# Fitting an antibody to a Streptomyces AQJ64_40280 family protein

The surface this binder covers is mostly loop, with a few strand residues alongside. It is rich in aspartate and glutamate, interspersed with hydrophobic side chains and exposed backbone. It belongs to an AQJ64_40280 family protein from an unclassified Streptomyces, and the binder is an antibody Fv with a heavy and a light chain.

Target sequence: MTVVLQWIDAGDELPETGSGVLGAVAGRYAKGPGSDFWVVLPMRFLERHVSETNGREFQDCFLDRGGVIRFPYDAPGPASPEGVTHWAYLPALPGTAFNHLVGHTVAPSLQAAFGLL

Starting design: VH: EVQLQESGPSLVKPSQTLSLTCSVTGDPITIRSWSWIRKFPGNKLEYMGYINHQGNTYYHPSLKSRISITRDTSKNQYYLQLNSVTTEDTATYYCARHPFRYWGQGTSVTVSS VL: DIVLTQSPATLSVTPGDSVSLSCRASQSVYRRLHWYQQKSHESPRLLIKYASKLASGIPSRFSGSGSGTDFTLSINSVETEDFGMYFCQQSRGKLRTFGGGTKLEIK

Predicted starting complex, target first:
Amino acid sequence: MTVVLQWIDAGDELPETGSGVLGAVAGRYAKGPGSDFWVVLPMRFLERHVSETNGREFQDCFLDRGGVIRFPYDAPGPASPEGVTHWAYLPALPGTAFNHLVGHTVAPSLQAAFGLL
Amino acid sequence: EVQLQESGPSLVKPSQTLSLTCSVTGDPITIRSWSWIRKFPGNKLEYMGYINHQGNTYYHPSLKSRISITRDTSKNQYYLQLNSVTTEDTATYYCARHPFRYWGQGTSVTVSS
Amino acid sequence: DIVLTQSPATLSVTPGDSVSLSCRASQSVYRRLHWYQQKSHESPRLLIKYASKLASGIPSRFSGSGSGTDFTLSINSVETEDFGMYFCQQSRGKLRTFGGGTKLEIK
């Protein structure tokens, strides 16, 4: 089974608020040679987010699992983009149309995915 | 290259259900969100609702009791059902890919006895 | 409900004039405000997304500005192909609405 992702330019479109997505995140690690990164992270997009640490309000941001706030990169300019360059909807679970299952459908969906049904 | 095409009846009697089909080519309908929008006589637009990539639906509150948007992923089509129509539902109906760029040509629907 | 109020309702101009169209939201939509053009017998065409970003393939004489509740679409040196209806549309959250439209017509 093959799942096709479509990367969406974060400078072109933003997800609906509350969406869980994959984010393509660019940035730099601490100083040193080869410190640039461009990685895929599971994220949540929010039109409005109030930081629990300092009460600051942020608009149009992506949060990773650790609560790190990142912004869409929407300028064509510099050689070293920082932020979320692209996003995609989360892929479906194997053999399903859903990226999230809970409750009584989990066991039969797992059995089907492993070829037991 | 995404293309959308509306199809369905051009005339519906009051109190009946309006049913429209949007046929999509170019991309699978499961990877984006898909909308129904209508234009009334007098050039007013109404965003009726949409179905998202997971099949969840969101409707304009004024239509919520009468509207249904569904999809058939095997046919790459999505559908509008509008129950209990009146002459005030006379409009040109568009399907569109959420959020912005691709629209069908529109289909004119008249609700009349 | 977020109500979008567009003004003026009708704007009569001569080709070559520069114009500005207004869209006001009843509450903040941040920058989630988009502009569409619709000519007679055509489907709407996206002009501006997220208040100020020019959509692909749209001439640079179109521009957008604003945030929060007050938004402007500007057309520098109107061309004959620009006459028609202009709509703003907000996409804050899951509820979407259109403005009432502005008709741009030849004087």

Numbering runs sequentially along each chain and follows no antibody scheme. All structures here are computer models, and all effects on binding are predicted from them, not measured. Each mutant is built on and compared with the reference, meaning the best design so far, which is initially the starting design.

## 1. Heavy P99V

In this binder, heavy P99V is predicted to leave binding about the same. Heavy Pro99, in CDR-H3, rests against target Glu13. Valine is similarly small and nonpolar, which may be why it is tolerated, but the mutant cannot be placed reliably enough to check. Proline stays.

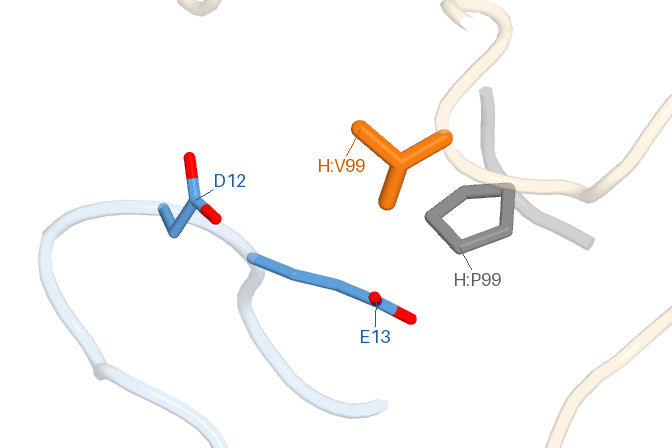
Heavy P99V near target Asp12 and Glu13, with the old side chain gray, the new one orange and target residues blue. Here and below, any dashes link polar atoms that lie close in one sampled model; the discussion ignores those that don't recur across predictions.

## 2. Light R32N

In terms of predicted binding, light R32N is a step backward from the reference. Light Arg32, in CDR-L1, forms salt bridges with target Glu47 and Asp60, lies against that glutamate, and hydrogen bonds to the backbone of target Pro15. Asparagine may be too short to replace these contacts, though its position is uncertain. The swap is dropped.

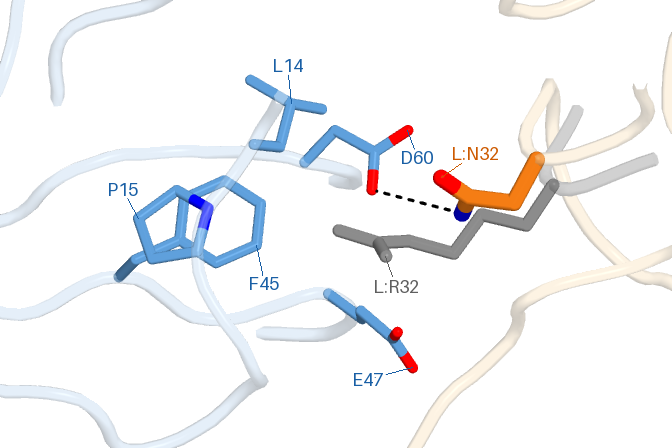
Light R32N among target Pro15, Glu47 and Asp60.

## 3. Light R96K

In this model, light R96K appears to leave the binder no better or worse at binding the target. Light Arg96, in CDR-L3, only grazes target Glu16, and lysine keeps the charge without making a lasting contact. Elsewhere, hydrogen bonds disappear from heavy Arg32 to target Gln6, heavy Gln54 to target Asn99, and light Lys49 to the target Asp12 backbone. The contacts do not explain why this costs so little. The reference stands.

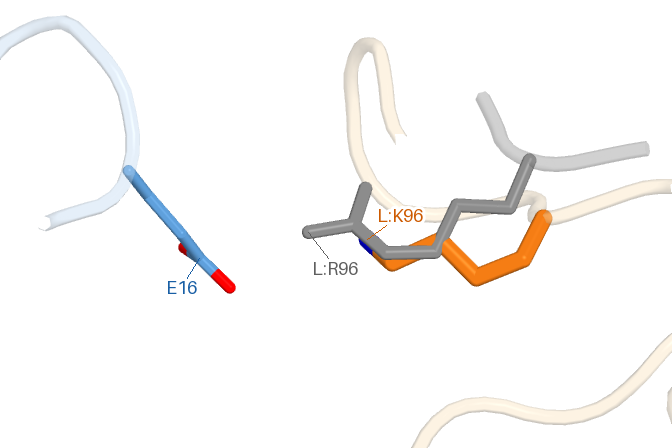
Light R96K near target Glu16.

## 4. Heavy Q54T

The heavy Q54T mutant is expected to bind about as tightly as the reference. Heavy Gln54, in CDR-H2, hydrogen bonds to target Asn99. Threonine is polar but shorter, and its contacts are unresolved. Together with the previous mutant, this suggests that the bond is dispensable. Glutamine stays.

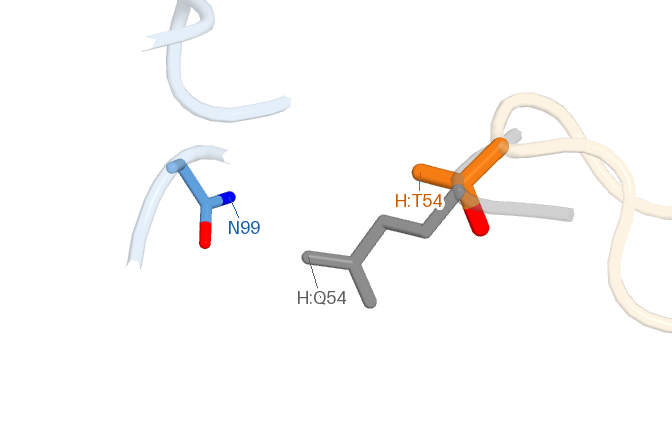
Heavy Q54T beside target Asn99.

## 5. Heavy P99H

Frankly, the heavy P99H mutant looks like a step backward in the prediction. Proline's contact with target Glu13 has no clear replacement, since the mutant's placement is uncertain. Because valine is tolerated, histidine's bulk or polarity is a likelier problem than the loss of proline's rigidity. We discard the swap.

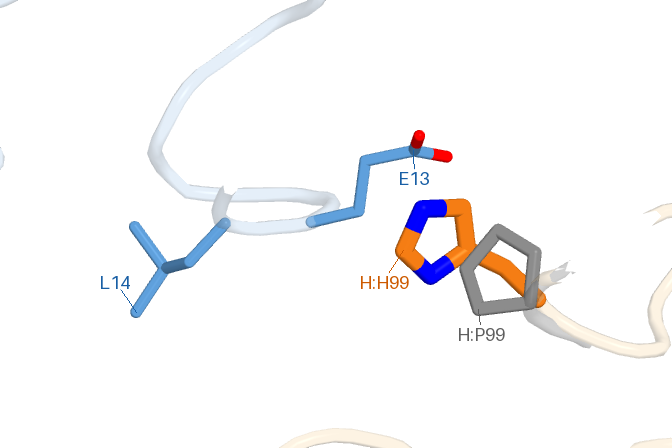
Heavy P99H near target Glu13 and Leu14.

## 6. Light R32M

For light R32M, the computed binding result is a loss relative to the reference. Methionine keeps much of arginine's length but cannot donate hydrogen bonds to target Glu47, Asp60 or the Pro15 backbone. No dependable geometry emerges, so we can only infer that nonpolar reach is insufficient here. The reference is unchanged.

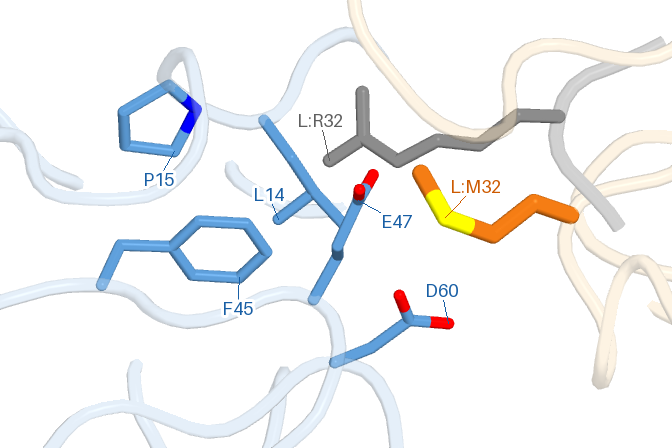
Light R32M among target Pro15, Glu47 and Asp60.

## 7. Heavy F100R + light Y30I

In this binder, heavy F100R + light Y30I reduces predicted binding. Heavy Phe100, in CDR-H3, has no persistent target contact, while light Tyr30, in CDR-L1, leans on target Gln59. Both swaps remove an aromatic ring, but the new contacts are unknown and neither swap can be blamed alone. Neither is kept.

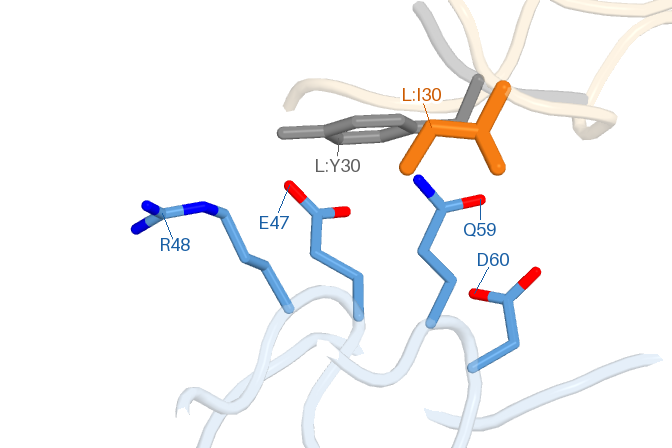
Light Y30I near target Glu47, Arg48, Gln59 and Asp60.

## 8. Light R32H

In this model, light R32H appears to leave the binder far better at binding the target. Arginine's salt bridges and its bond to the target Pro15 backbone are gone. Instead, light His32 fits against both target Glu47 and Asp60 and hydrogen bonds to the latter.

Asparagine offers polarity and methionine offers bulk, yet both fare worse than arginine. A plausible reading is that this site favors a compact ring that supplies packing and a hydrogen bond together. An acidic patch therefore need not call for the most basic partner. This mutant becomes the reference.

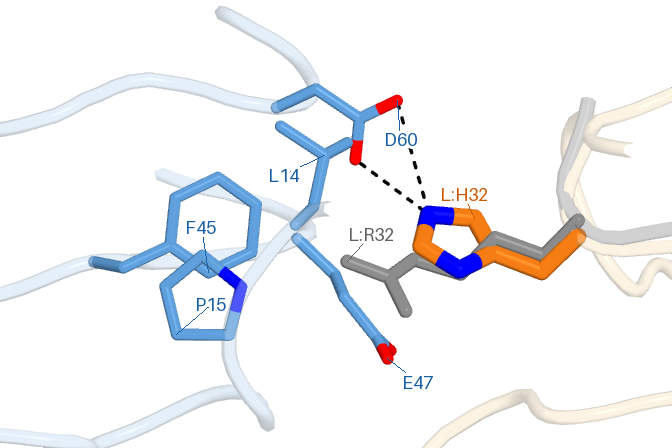
Light R32H among target Pro15, Glu47 and Asp60.

## 9. Light K53W

The light K53W mutant is expected to bind far less tightly than the reference. Light Lys53, in CDR-L2, hydrogen bonds to the target Gly11 backbone, and tryptophan trades this for packing against target Gly11 and Leu14.

Light Arg92 gains a salt bridge to target Glu47, but light His32 loses its contact with that residue. Heavy Tyr50 no longer presses against target Glu16, and heavy Gln54 loses its bond to target Asn99. The large ring may shift the whole interface, and losing a positive charge near an acidic surface may also hurt. Lysine stays.

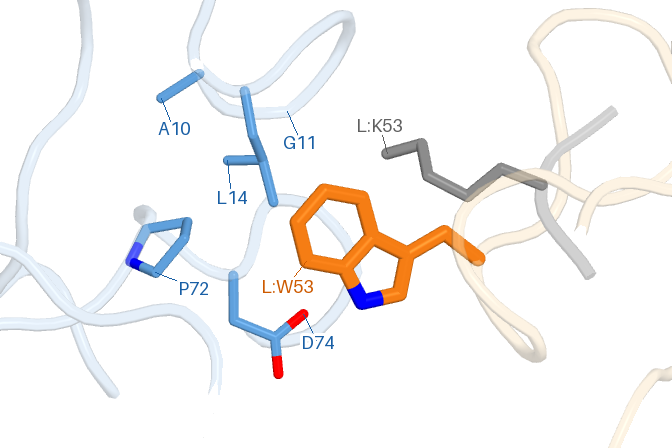
Light K53W near target Gly11, Leu14 and Asp74.

## 10. Heavy S33H

As modelled, the heavy S33H mutant looks like a step backward. Heavy Ser33, in CDR-H1, just brushes target Tyr89, whereas histidine lies against it and forms a hydrogen bond. Heavy His98 also meets target Glu13, and light Arg92 pairs with target Glu47.

In exchange, heavy Asp27 loses its bond to target Gln6, and packing is lost between heavy Tyr50 and target Glu16 and between light His32 and target Glu47. These losses apparently outweigh the gains, and the swap is dropped.

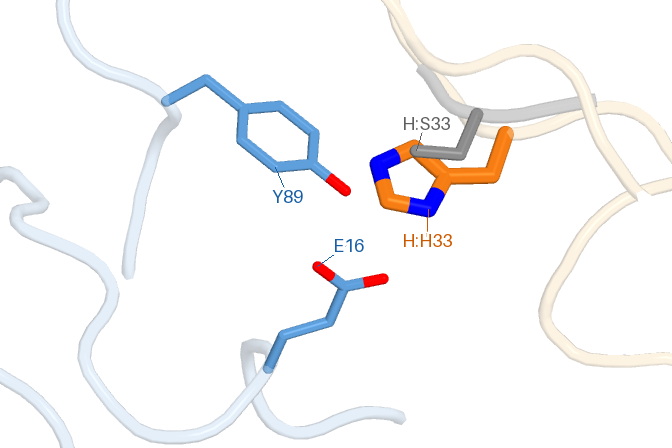
Heavy S33H near target Glu16 and Tyr89.

## 11. Heavy S33E + heavy F100Y

For heavy S33E + heavy F100Y, the computed binding result is rough parity with the reference. Heavy Glu33 puts a negative charge near target Glu16, and heavy Tyr100 lacks the faint contact that phenylalanine now makes with target Glu13. Meanwhile, target Tyr89 gains packing from heavy Ile31 and a hydrogen bond from the heavy Arg32 backbone, and heavy Asn52 bonds to target Glu16. Repulsion and new contacts may cancel. Neither swap is kept.

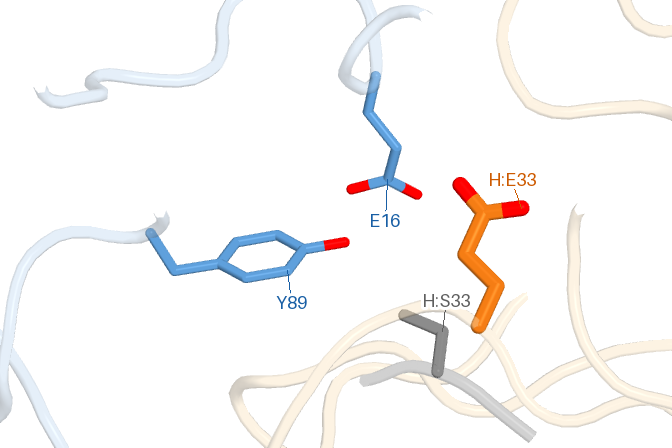
Heavy S33E near target Glu16 and Tyr89.

## 12. Heavy D27L + heavy S33T

In this binder, heavy D27L + heavy S33T is predicted to reduce binding. Heavy Asp27, in CDR-H1, hydrogen bonds to target Gln6, which leucine merely skims. Heavy Thr33, like serine, hardly reaches target Tyr89. Also lost are heavy Tyr50's packing against target Glu16 and light Lys49's bond to the target Asp12 backbone. These uncompensated losses plausibly explain the result, though the swaps cannot be separated. We discard both.

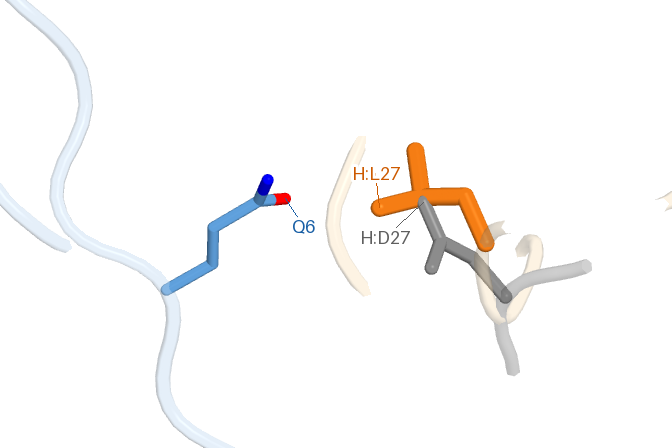
Heavy D27L beside target Gln6.

## 13. Light Y50D

In terms of predicted binding, light Y50D is a large step backward from the reference. Light Tyr50, in CDR-L2, lies across target Glu13 and Leu14 and hydrogen bonds to the latter's backbone. Aspartate removes the ring and brings negative charge toward an acidic loop. Either could hurt, but there is no trustworthy structure to tell us. Tyrosine stays.

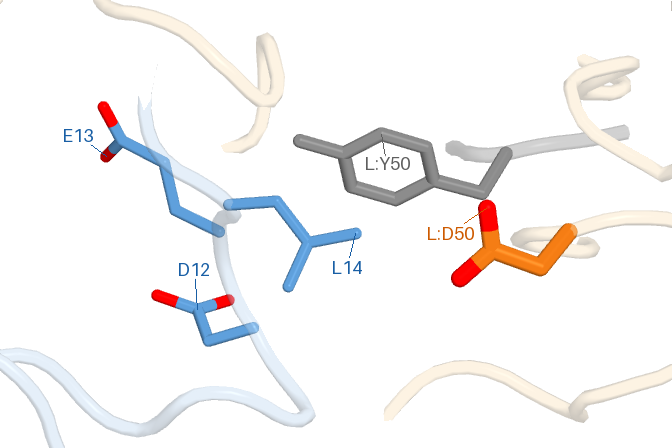
Light Y50D near target Asp12, Glu13 and Leu14.

## 14. Light Y50V

In this model, light Y50V appears to leave the binder far worse at binding the target. Valine contacts target Asp12 but reproduces none of tyrosine's interactions. Heavy Pro28 gains contact with target Val4, while light Tyr30 leaves target Arg48 and light Lys49 loses its bond to the target Asp12 backbone. Since an uncharged replacement also fares badly, the missing tyrosine is probably the common cause. The reference stands.

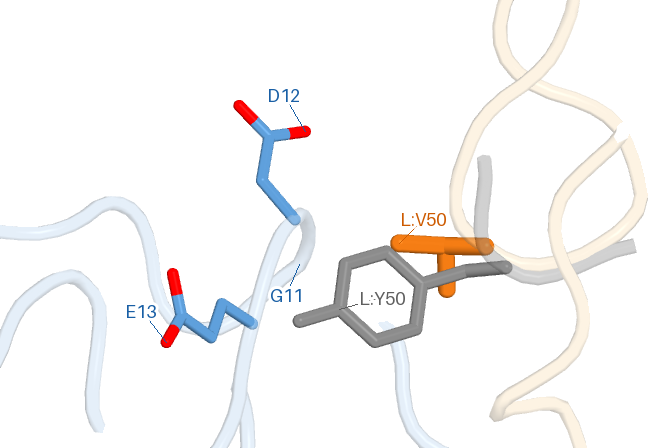
Light Y50V near target Gly11, Asp12 and Glu13, with the old binder superimposed on the new pose.

## 15. Heavy S33D + light S52T

The heavy S33D + light S52T mutant is expected to bind more tightly than the reference. Heavy Asp33 turns serine's marginal contact with target Tyr89 into packing and a hydrogen bond, despite the like charge of nearby target Glu16. Heavy Asn52 now bonds to and rests against that glutamate, and heavy Gln54 settles against target Asn99.

Light position 52, in CDR-L2, makes no lasting target contact before or after. The contacts thus point toward the aspartate, which may be small enough to engage target Tyr89 without histidine's disruption, but no mutant isolates it. Both swaps enter the new reference.

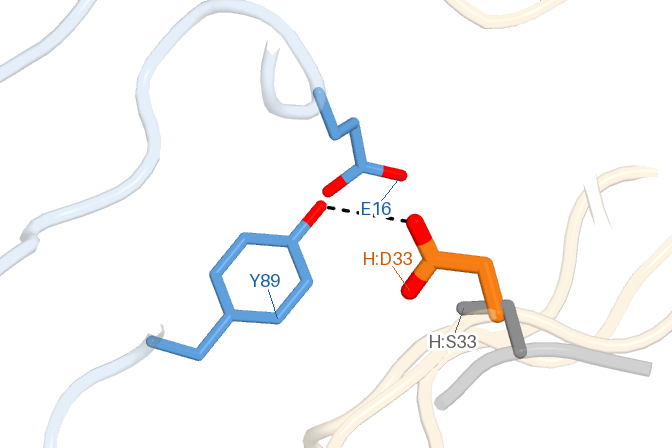
Heavy S33D near target Glu16 and Tyr89.

## 16. Heavy D33H + heavy P99H

As modelled, the heavy D33H + heavy P99H mutant looks like a step backward. Heavy His33 still touches target Tyr89 but lacks aspartate's hydrogen bond, while heavy His99 meets target Glu13 as proline does. Heavy Gln54 gains contact with target Ala97 and Phe98, and light Tyr30 with target Glu47, but heavy Asn52 lets go of target Glu16. Each histidine is unfavorable alone in an earlier reference, so both may contribute. Neither is kept.

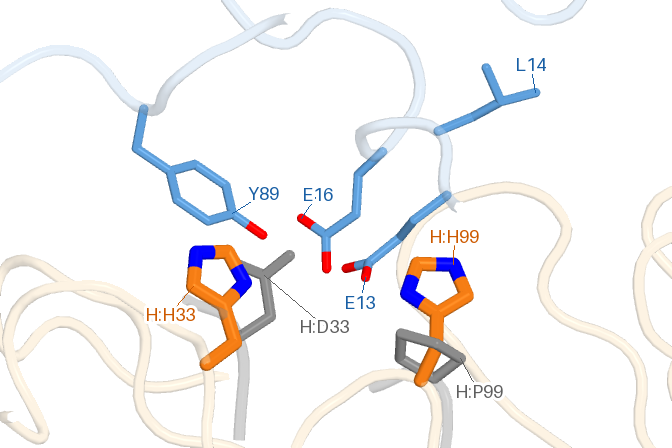
Heavy D33H + heavy P99H near target Glu13, Leu14, Glu16 and Tyr89.

## 17. Heavy D33H + heavy Q54M

For heavy D33H + heavy Q54M, the computed binding result is a loss relative to the reference. Heavy His33 stays against target Tyr89 but hydrogen bonds to target Glu16 instead. Heavy Met54 extends glutamine's contact with target Asn99 across target Ala92, Ala97 and Phe98. Heavy His53 and Asn56 bond to the backbone of target Leu90 and Ala97 respectively, and light Tyr30 reaches target Glu47.

However, heavy Asn52 loses its hold on target Glu16, and light His32 lifts off target Glu47. Which contacts survive may matter more than how many are added. Both swaps are dropped.

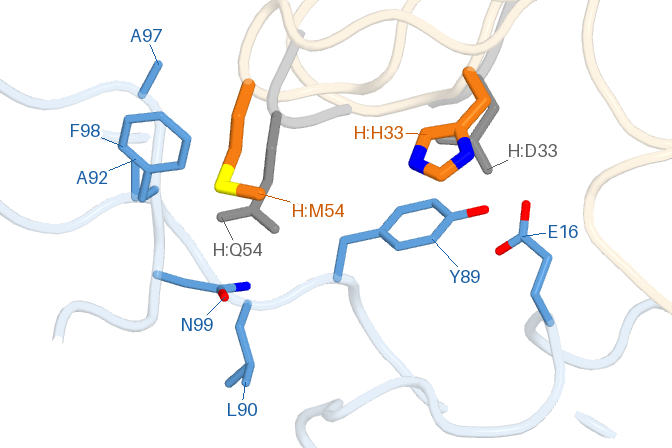
Heavy D33H + heavy Q54M near target Glu16, Tyr89, Ala97, Phe98 and Asn99, with the old binder superimposed on the new pose.

## The final design

The best design carries light R32H + heavy S33D + light S52T. It is predicted to bind far better than the start, with moderate confidence in the modelled interface.

Final design: VH: EVQLQESGPSLVKPSQTLSLTCSVTGDPITIRDWSWIRKFPGNKLEYMGYINHQGNTYYHPSLKSRISITRDTSKNQYYLQLNSVTTEDTATYYCARHPFRYWGQGTSVTVSS VL: DIVLTQSPATLSVTPGDSVSLSCRASQSVYRHLHWYQQKSHESPRLLIKYATKLASGIPSRFSGSGSGTDFTLSINSVETEDFGMYFCQQSRGKLRTFGGGTKLEIK

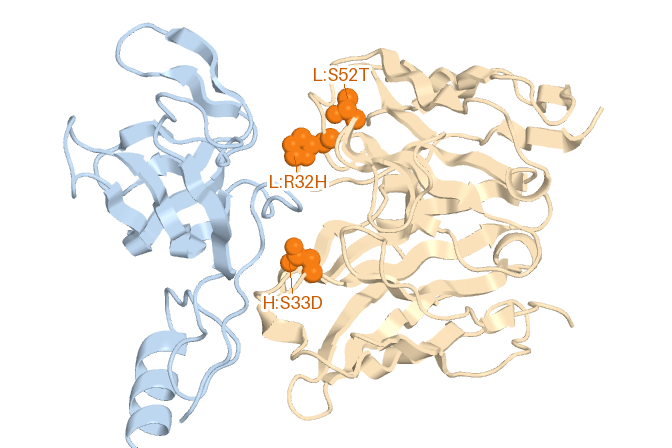
The final complex, with the target pale blue, the binder pale orange and side chains that differ from the start as orange spheres.

## What this target wants

On the light chain, the predictions favor histidine at position 32, against target Glu47 and Asp60, and tyrosine at 50, over target Glu13 and Leu14. They also prefer lysine to tryptophan at light 53. Basic residues complement the acidic surface, with light Arg31 pairing with target Asp60, and light Lys49 and heavy Arg101 with target Asp12, as heavy Arg32 does with target Glu13, though none of these is tested by a swap.

On the heavy chain, they favor a small nonpolar residue at 99. Aspartate at heavy 33, facing target Tyr89, and at heavy 27, facing target Gln6, is supported only by paired swaps. Heavy Tyr50 and Asn52 seem worth keeping against target Glu16, since losing that packing repeatedly accompanies poorer results.

The predictions argue against histidine at heavy 33 or 99, asparagine or methionine at light 32, and small replacements for light Tyr50. More generally, they disfavor bulky swaps that gain local contacts while loosening those elsewhere in the interface.